The target was an N-acetylmuramoyl-L-alanine amidase domain-containing protein from Katanobacteria.

Target sequence: MPKTAYVNRVIVPDTIVIHTDDQSGKTPEKWFSTTTWNGLAGRDSGGRSVHFGVGLDGVGQFLTMYEGGVTQCRGAGRSLDSHSVQIEMGGRSYNDMLNGKATPAMVRSIEMITAQTVDLVLVLMETYDIPIENVIGHYEVEGSGKTDPGNTYFEQYFLPLLEENLDS

Starting binder sequence: MSDDIELEIFRDEKGRITKLRARSPDGDELQMVFVGAPEHDIGHSLDDILLFVRIFRRMLRRARR

In silico complex, binder last:
Amino acid sequence: MPKTAYVNRVIVPDTIVIHTDDQSGKTPEKWFSTTTWNGLAGRDSGGRSVHFGVGLDGVGQFLTMYEGGVTQCRGAGRSLDSHSVQIEMGGRSYNDMLNGKATPAMVRSIEMITAQTVDLVLVLMETYDIPIENVIGHYEVEGSGKTDPGNTYFEQYFLPLLEENLDS
Amino acid sequence: MSDDIELEIFRDEKGRITKLRARSPDGDELQMVFVGAPEHDIGHSLDDILLFVRIFRRMLRRARR
Repeated sequence: MPKTAYVNRVIVPDTIVIHTDDQSGKTPEKWFSTTTWNGLAGRDSGGRSVHFGVGLDGVGQFLTMYEGGVTQCRGAGRSLDSHSVQIEMGGRSYNDMLNGKATPAMVRSIEMITAQTVDLVLVLMETYDIPIENVIGHYEVEGSGKTDPGNTYFEQYFLPLLEENLDS
Repeated sequence: MSDDIELEIFRDEKGRITKLRARSPDGDELQMVFVGAPEHDIGHSLDDILLFVRIFRRMLRRARR
């Protein structure tokens, strides 16, 4: 049996971490299709995992969610992993929706994935009483060296859309 | 279905739910896949179904704005 990419304990999340996937080498239509993404829960890619993936075809759940907590993942470092729930959005280069480099099809894909991710995040925020200030991008994790989901995208598009829908 | 919502439930050979798909009469569709379900006991829990329904209802609410 391959080494699992999670910790066998249940934790109570107070933070939501947003990632994007680097889908190098895939075709554009597969680039944004992550619900069948099977690499995180059993993949030997450094022993990493998240709880959910979001793609154009919907939402994938990779690790257990209960009313009282989630399985601890290995996604953003041991300290944060012990009190967070983590989401991977399919695709890459999300900042490009704002700098003119993305094609219309890429912009549409990012918009559709973002809308589904916001819907999921709102459910998670309600379930675990997580405030919006605790919804962070991977780039905000000190010492990570990561840039996902793109600071411009996250600050100028994702968070405003999330905030707009808080009391919907 | 009282609201014309179409719901499909997909099961593995052991009867565990592996996927849910819903479609509104206006064509809105949500699919949720439980990749770890056979090994992690998540495909049968009421919480997994409720999660799916809660997400889908938010999608419909957003689409009707």

Every structure and every effect on binding described here was computed, with no experimental measurement.

The first step, Arg61Glu in the binder's helix, ranked level with the starting design. Arginine had rested against the target's Ser168, whereas glutamate found no lasting partner. Since even a reversal of charge was tolerated, that contact probably contributed little. The starting design remained the parent, the best design so far and the basis for the next mutation.

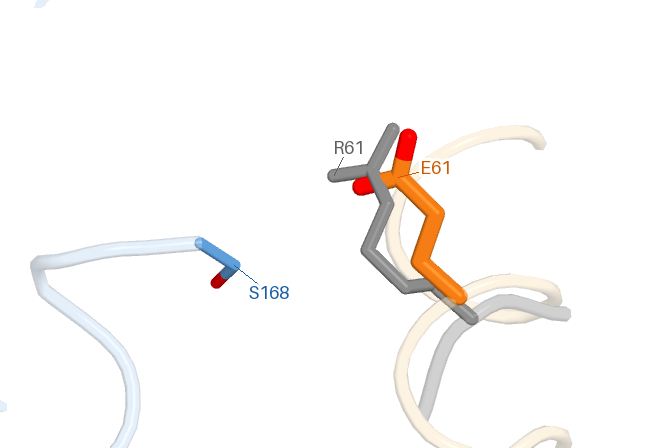
Arg61Glu beside target Ser168, with the old side chain in gray, the new one in orange and the target in blue. Each close-up shows one of several predicted models, with close polar atoms joined by dashes; the text goes by what most predictions agree on, which may be fewer bonds.

Ile42Ser+Ile55Gln ranked lower than the parent and was discarded. In a binder loop, Ile42 had packed against target Gln61 and Thr64, but serine only grazed target Tyr66. In the helix, Gln55 kept isoleucine's contact with target Leu120, added Asp119 and hydrogen-bonded to the backbone of Gln116. Both mutations replaced a hydrocarbon side chain with a polar one, and either could have caused the decline.

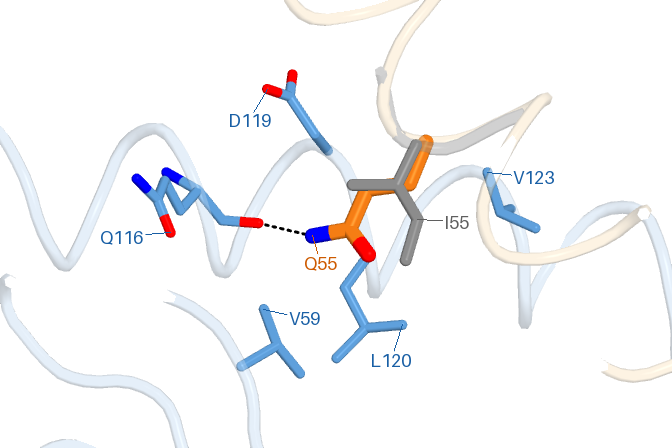
Ile55Gln among target Val59, Gln116, Asp119, Leu120 and Val123.

Ile42Met, tried alone, also ranked lower and was dropped. Methionine did not maintain the loop's contacts with target Gln61 and Thr64, and binder Met32 lost its packing against target Phe52. Hydrophobicity alone was apparently insufficient here; the branched, less flexible isoleucine may have fitted better.

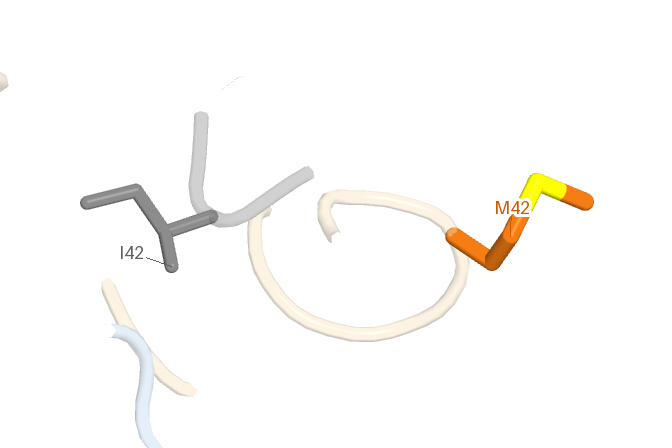
Ile42Met, with the old binder superimposed on the new pose and no target residue near enough to draw.

Leu51Phe, in the binder's helix, ranked higher. Leucine had touched target Phe52, Met65 and Val123, and phenylalanine retained these while reaching Leu120 and Leu124. The larger aromatic side chain probably filled this hydrophobic pocket more completely. Elsewhere, binder Leu30 and Ile55 gained contacts with target Gln116 and Asp119, respectively. This variant became the parent.

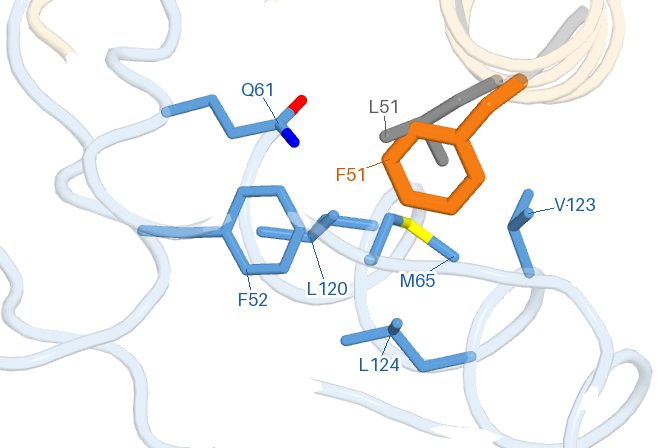
Leu51Phe among target Phe52, Gln61, Met65, Leu120, Val123 and Leu124.

Met59Val left the ranking essentially unchanged and was not adopted. This helix methionine had only brushed target Gln116 and Asp119, and valine brushed Asp119 alone, suggesting a peripheral position. Binder Arg54 gained a hydrogen bond to the backbone of target Val123, while binder Leu30 and Ile42 lost some packing.

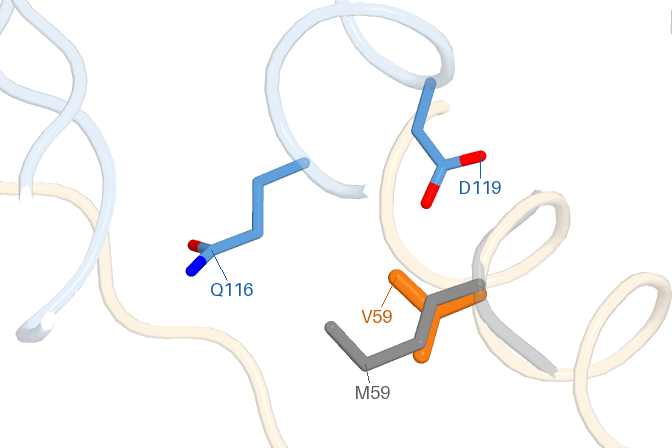
Met59Val near target Gln116 and Asp119.

With Arg58Tyr, the design again ranked alongside the parent, which was retained. From the binder's helix, arginine had lain against target Asp119 and Leu122 and formed a salt bridge with Glu126. Tyrosine gave up the bridge but extended the packing to Val123, and binder Arg65 gained a hydrogen bond to target Asn165. The bridge thus appeared replaceable.

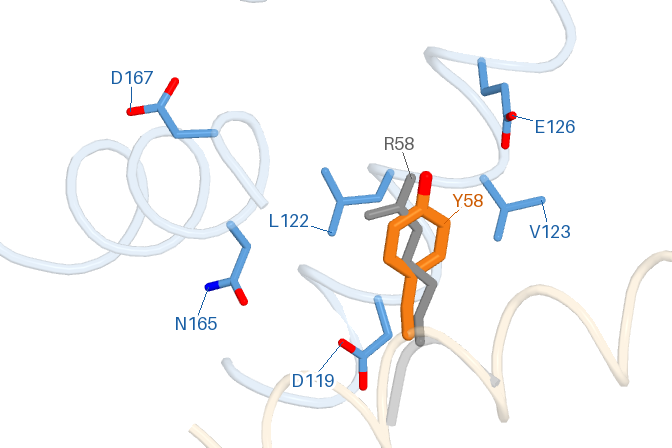
Arg58Tyr with target Asp119, Leu122, Val123, Glu126 and Asn165.

The next step, Arg62His, ranked lower and was rejected. This helix arginine had packed against target Ala115 and Asn165 and formed a salt bridge with Asp119. Histidine touched only Asn165, with a hydrogen bond, and binder Met32 lost contact with target Phe52. The shorter, mostly neutral side chain probably lacked the reach and charge to engage the aspartate.

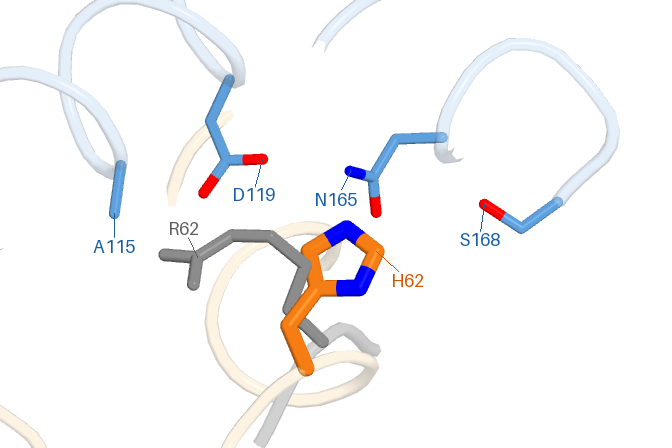
Arg62His with target Ala115, Asp119, Asn165 and Ser168.

Arg54His+Arg62Lys ranked far lower, so the parent stood. Binder His54 still touched target Val123, but replaced arginine's salt bridge to Glu126 with a hydrogen bond and lost the bond to Thr127. Binder Lys62 preserved the bridge to target Asp119 but no longer reached Ala115. Binder Ile55 and Arg58 also lost their packing against target Asp119, although binder Asp48 gained hydrogen bonds. Losing the charge pair at position 54 was a plausible cause, but neither mutation was tested alone.

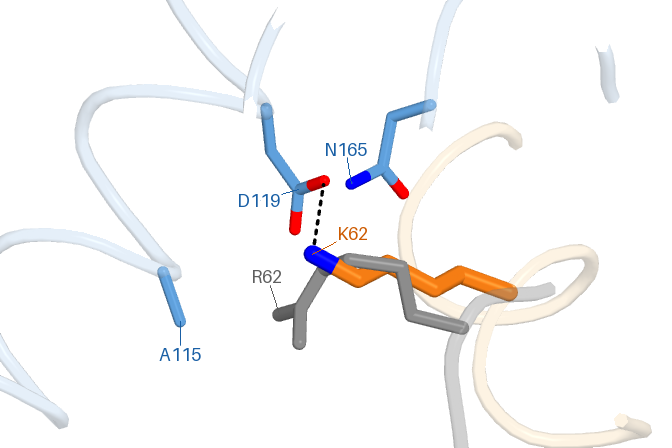
Arg62Lys beside target Ala115, Asp119 and Asn165.

Pro38Arg+Arg58Ile likewise ranked far lower and was set aside. The loop proline had lightly touched target Met1, and its replacement made no stable contact. Binder Ile58 kept the packing against target Asp119 and Leu122 without the Glu126 bridge, and binder Ile42 lost target Thr64. Because tyrosine had shed the same bridge harmlessly, these contacts did not explain so large a fall. Removing proline's rigidity or placing a β-branched residue in the helix may have mattered.

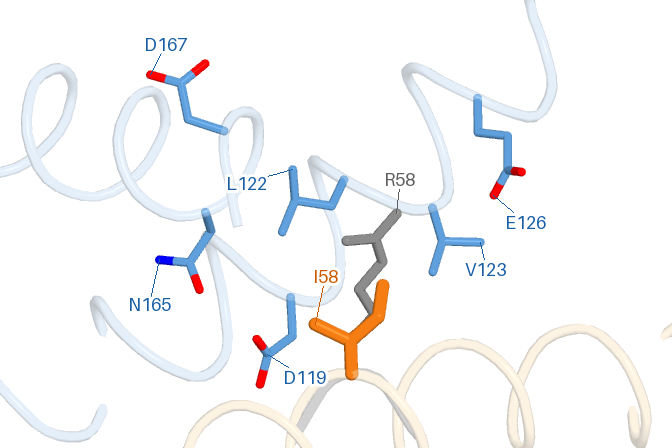
Arg58Ile with target Asp119, Leu122, Val123 and Glu126.

Val33Glu+Val35Arg, in the binder's third strand, made no appreciable difference to the ranking and was not kept. Binder Arg35 lay against target Thr36 and Asn38 instead of Phe62, while the backbone hydrogen bonds to target Val59 and Gln61 survived. Strands pair through their main chains, which probably explained the tolerance for such different side chains.

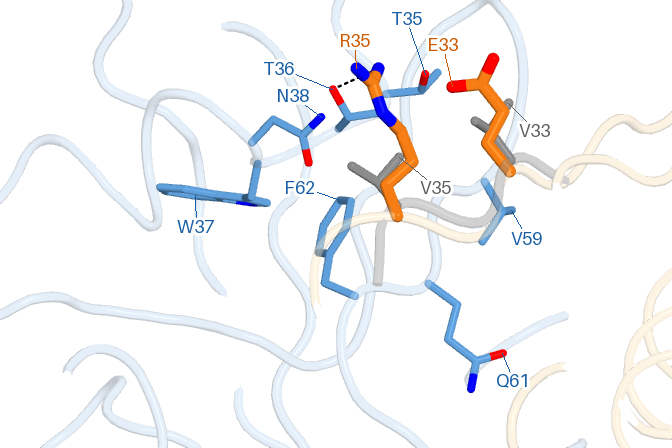
Val33Glu+Val35Arg with target Thr36, Trp37, Asn38, Val59, Gln61 and Phe62.

Ala37Gln+Arg58Gln ranked higher than the parent. In the binder's loop, Gln37 packed against target Phe62, whereas alanine had touched Tyr6. In the helix, Gln58 held on to target Asp119 and Leu122 but lost the Glu126 bridge. Binder Val33, Asp41 and His44 gained contacts with target Trp37, Thr64 and Tyr66, respectively, as binder Ile42 left target Gln61 and Thr64. This rearrangement around the loop may have supplied the gain, though neither mutation could be credited separately. Both joined Phe51 in the new parent.

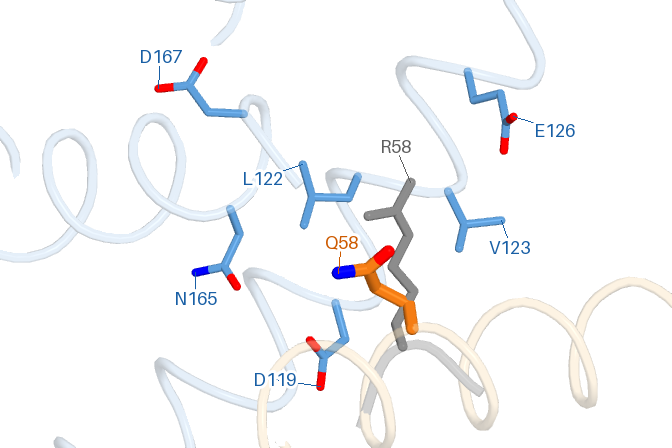
Arg58Gln with target Asp119, Leu122, Val123 and Glu126.

Ile55Leu ranked about equal to this parent and did not replace it. Leucine maintained the contacts with target Asp119 and Leu120 but lost Val123, which binder Gln58 picked up. The site seemed to accept either aliphatic shape.

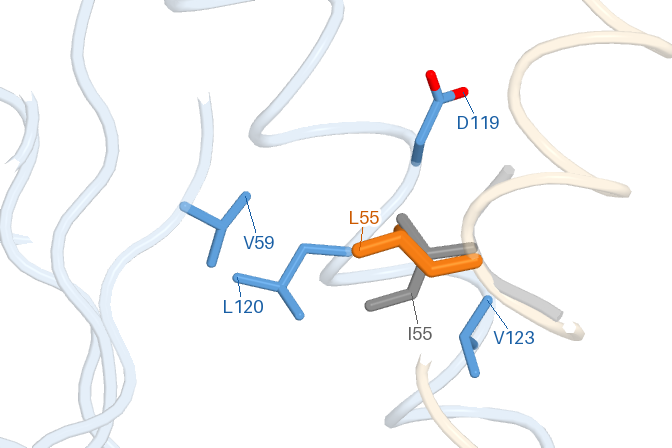
Ile55Leu among target Val59, Asp119, Leu120 and Val123.

The ranking also held steady with Asp47Arg, and the parent was retained. The helix aspartate had no persistent partner, whereas arginine reached target Tyr66. Meanwhile, binder Val33 and Arg65 lost their respective contacts with target Trp37 and Ser168. These changes may have been minor, or may have cancelled out.

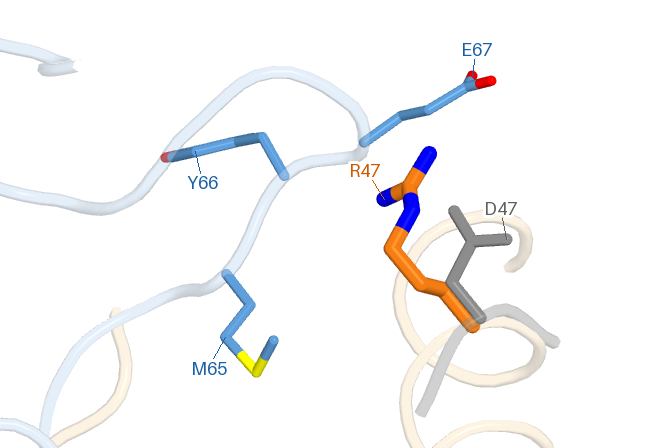
Asp47Arg near target Met65, Tyr66 and Glu67.

Arg61Lys ranked neither appreciably higher nor lower and was not carried forward. In this parent, arginine had no stable target contact, and lysine merely skimmed target Ser168. Binder Val33 and Arg65 lost the same contacts as in the preceding step. Like the earlier glutamate, lysine suggested that position 61 mattered little.

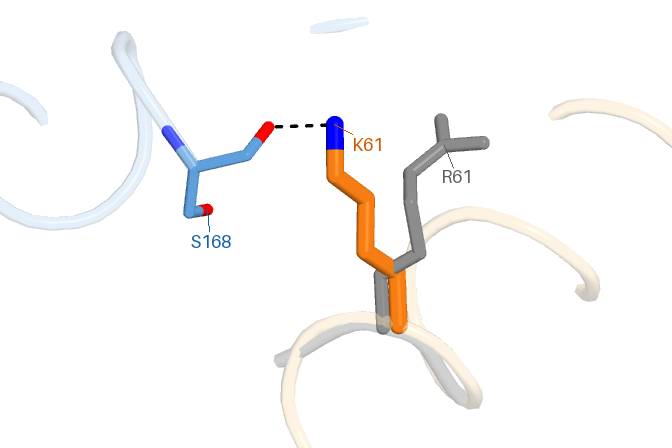
Arg61Lys beside target Ser168.

The reversion Phe51Leu ranked lower. Leucine still touched target Phe52 and Met65, but gave up Leu120, Val123 and Leu124, and binder His44 parted from target Tyr66. Tested now in both directions and in different parents, the exchange supported the inference that the pocket favored the larger ring. Phenylalanine stayed.

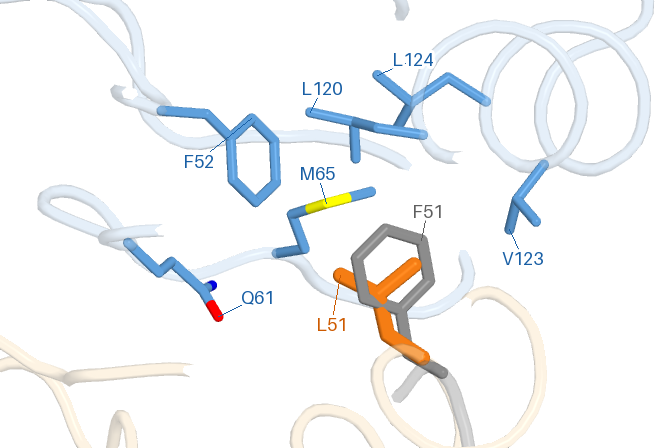
Phe51Leu among target Phe52, Gln61, Met65, Leu120, Val123 and Leu124.

Val35Tyr ranked on a par with the parent and was passed over. Tyrosine preserved valine's backbone hydrogen bond to target Gln61 and its packing against Phe62, and additionally touched Asn38 and Gly60. Binder Asp41 lost target Thr64. The broader side-chain contact brought no net benefit, consistent with a position that worked mainly through its backbone.

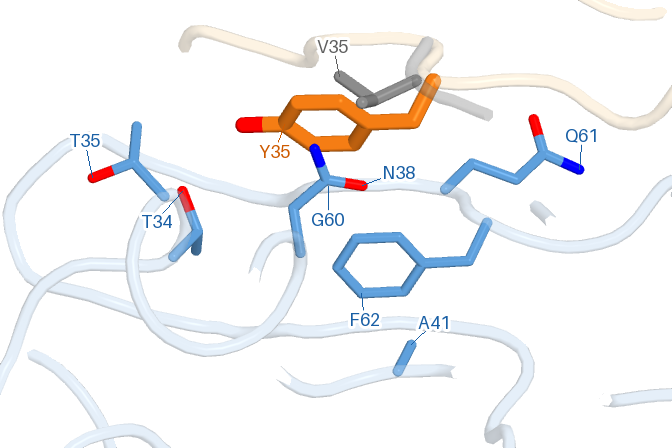
Val35Tyr with target Asn38, Gly60, Gln61 and Phe62.

Ile55Glu+Gln58Lys ranked far lower and was discarded. The parent's two helix residues had together covered target Asp119, Leu120, Leu122 and Val123, but the variant could not be placed reliably on the target, so its contacts were unknown. A carboxylate between hydrophobic residues and an aspartate would be expected to be costly, although a contribution from the lysine could not be excluded.

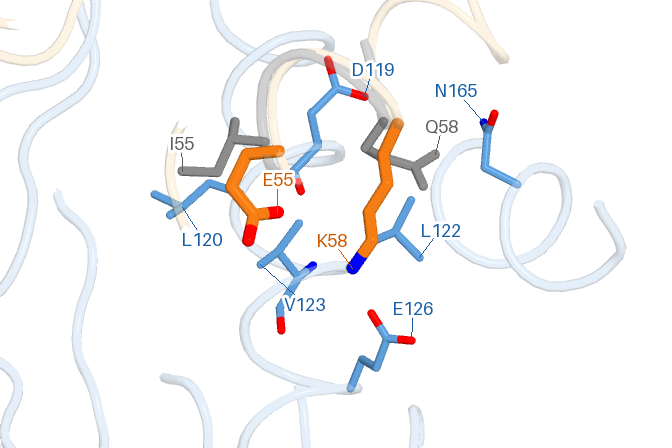
Ile55Glu+Gln58Lys superimposed on the parent's pose, with target Asp119, Leu120, Leu122, Val123 and Glu126.

Leu30Tyr+Met32Arg, in the third strand, ranked far lower as well, leaving the parent in place. Binder Leu30 had touched target Gln116, and binder Met32 had touched target Val59. Tyrosine instead met target Phe52 and Val59, while arginine met Gln61 and Leu63 and hydrogen-bonded to Thr64. The pose shifted and the strand changed register, so that binder Glu29 and Gln31 paired with target Val59 and Gln61. Added bulk or charge may have made the original arrangement unfavorable, but the two mutations were not separated.

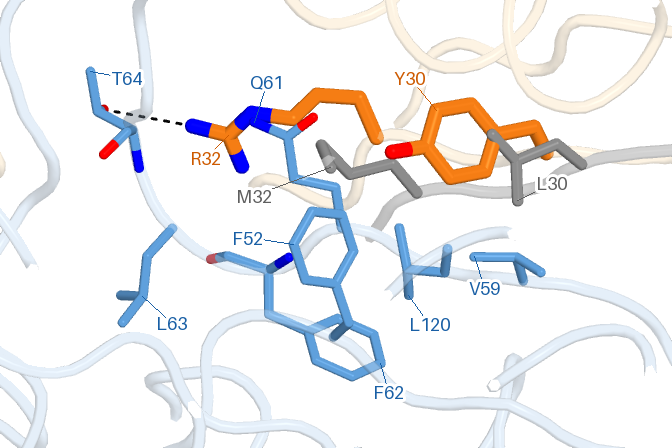
Leu30Tyr+Met32Arg, with the old binder superimposed on the new pose, near target Phe52, Val59, Gln61, Leu63 and Thr64.

The best design overall carried Ala37Gln+Leu51Phe+Arg58Gln. It ranked far higher than the starting design, and its interface was predicted with confidence.

Final binder sequence: MSDDIELEIFRDEKGRITKLRARSPDGDELQMVFVGQPEHDIGHSLDDILFFVRIFRQMLRRARR

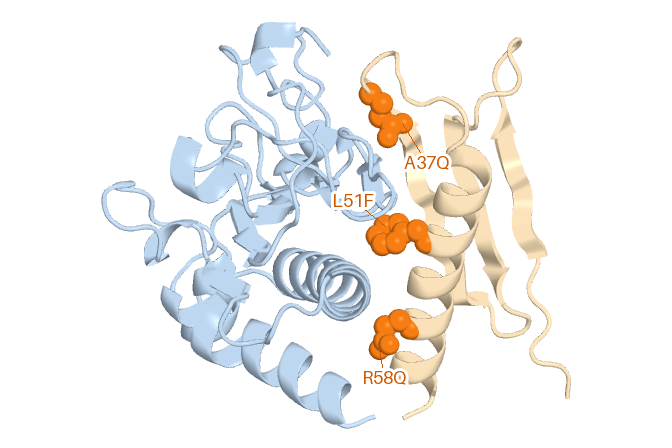
The final complex, with the target in pale blue, the binder in pale orange and side chains differing from the start as orange spheres.

Taken together, the predictions favored a binder that paired a strand with target Val59 and Gln61 and laid a helix along the target's helix from Ala115 to Thr127. The clearest preference was for phenylalanine over leucine at binder position 51, in the pocket formed by target Phe52, Met65, Leu120, Val123 and Leu124. Beside it, position 55 suited isoleucine or leucine. Arginine was favored at binder position 62, opposite target Asp119, and less certainly at 54, opposite target Glu126 and Thr127. Glutamines at binder positions 37 and 58 were favored as a pair, while 33, 35, 47, 59 and 61 tolerated the substitutions tried.

The predictions argued against histidine at binder position 62 and, in the starting design, against replacing Ile42. On the weaker evidence of double mutations, they also discouraged polar or acidic residues at 55, combining Pro38Arg with Arg58Ile, and adding bulk and charge at 30 and 32, where the strand's register appeared sensitive.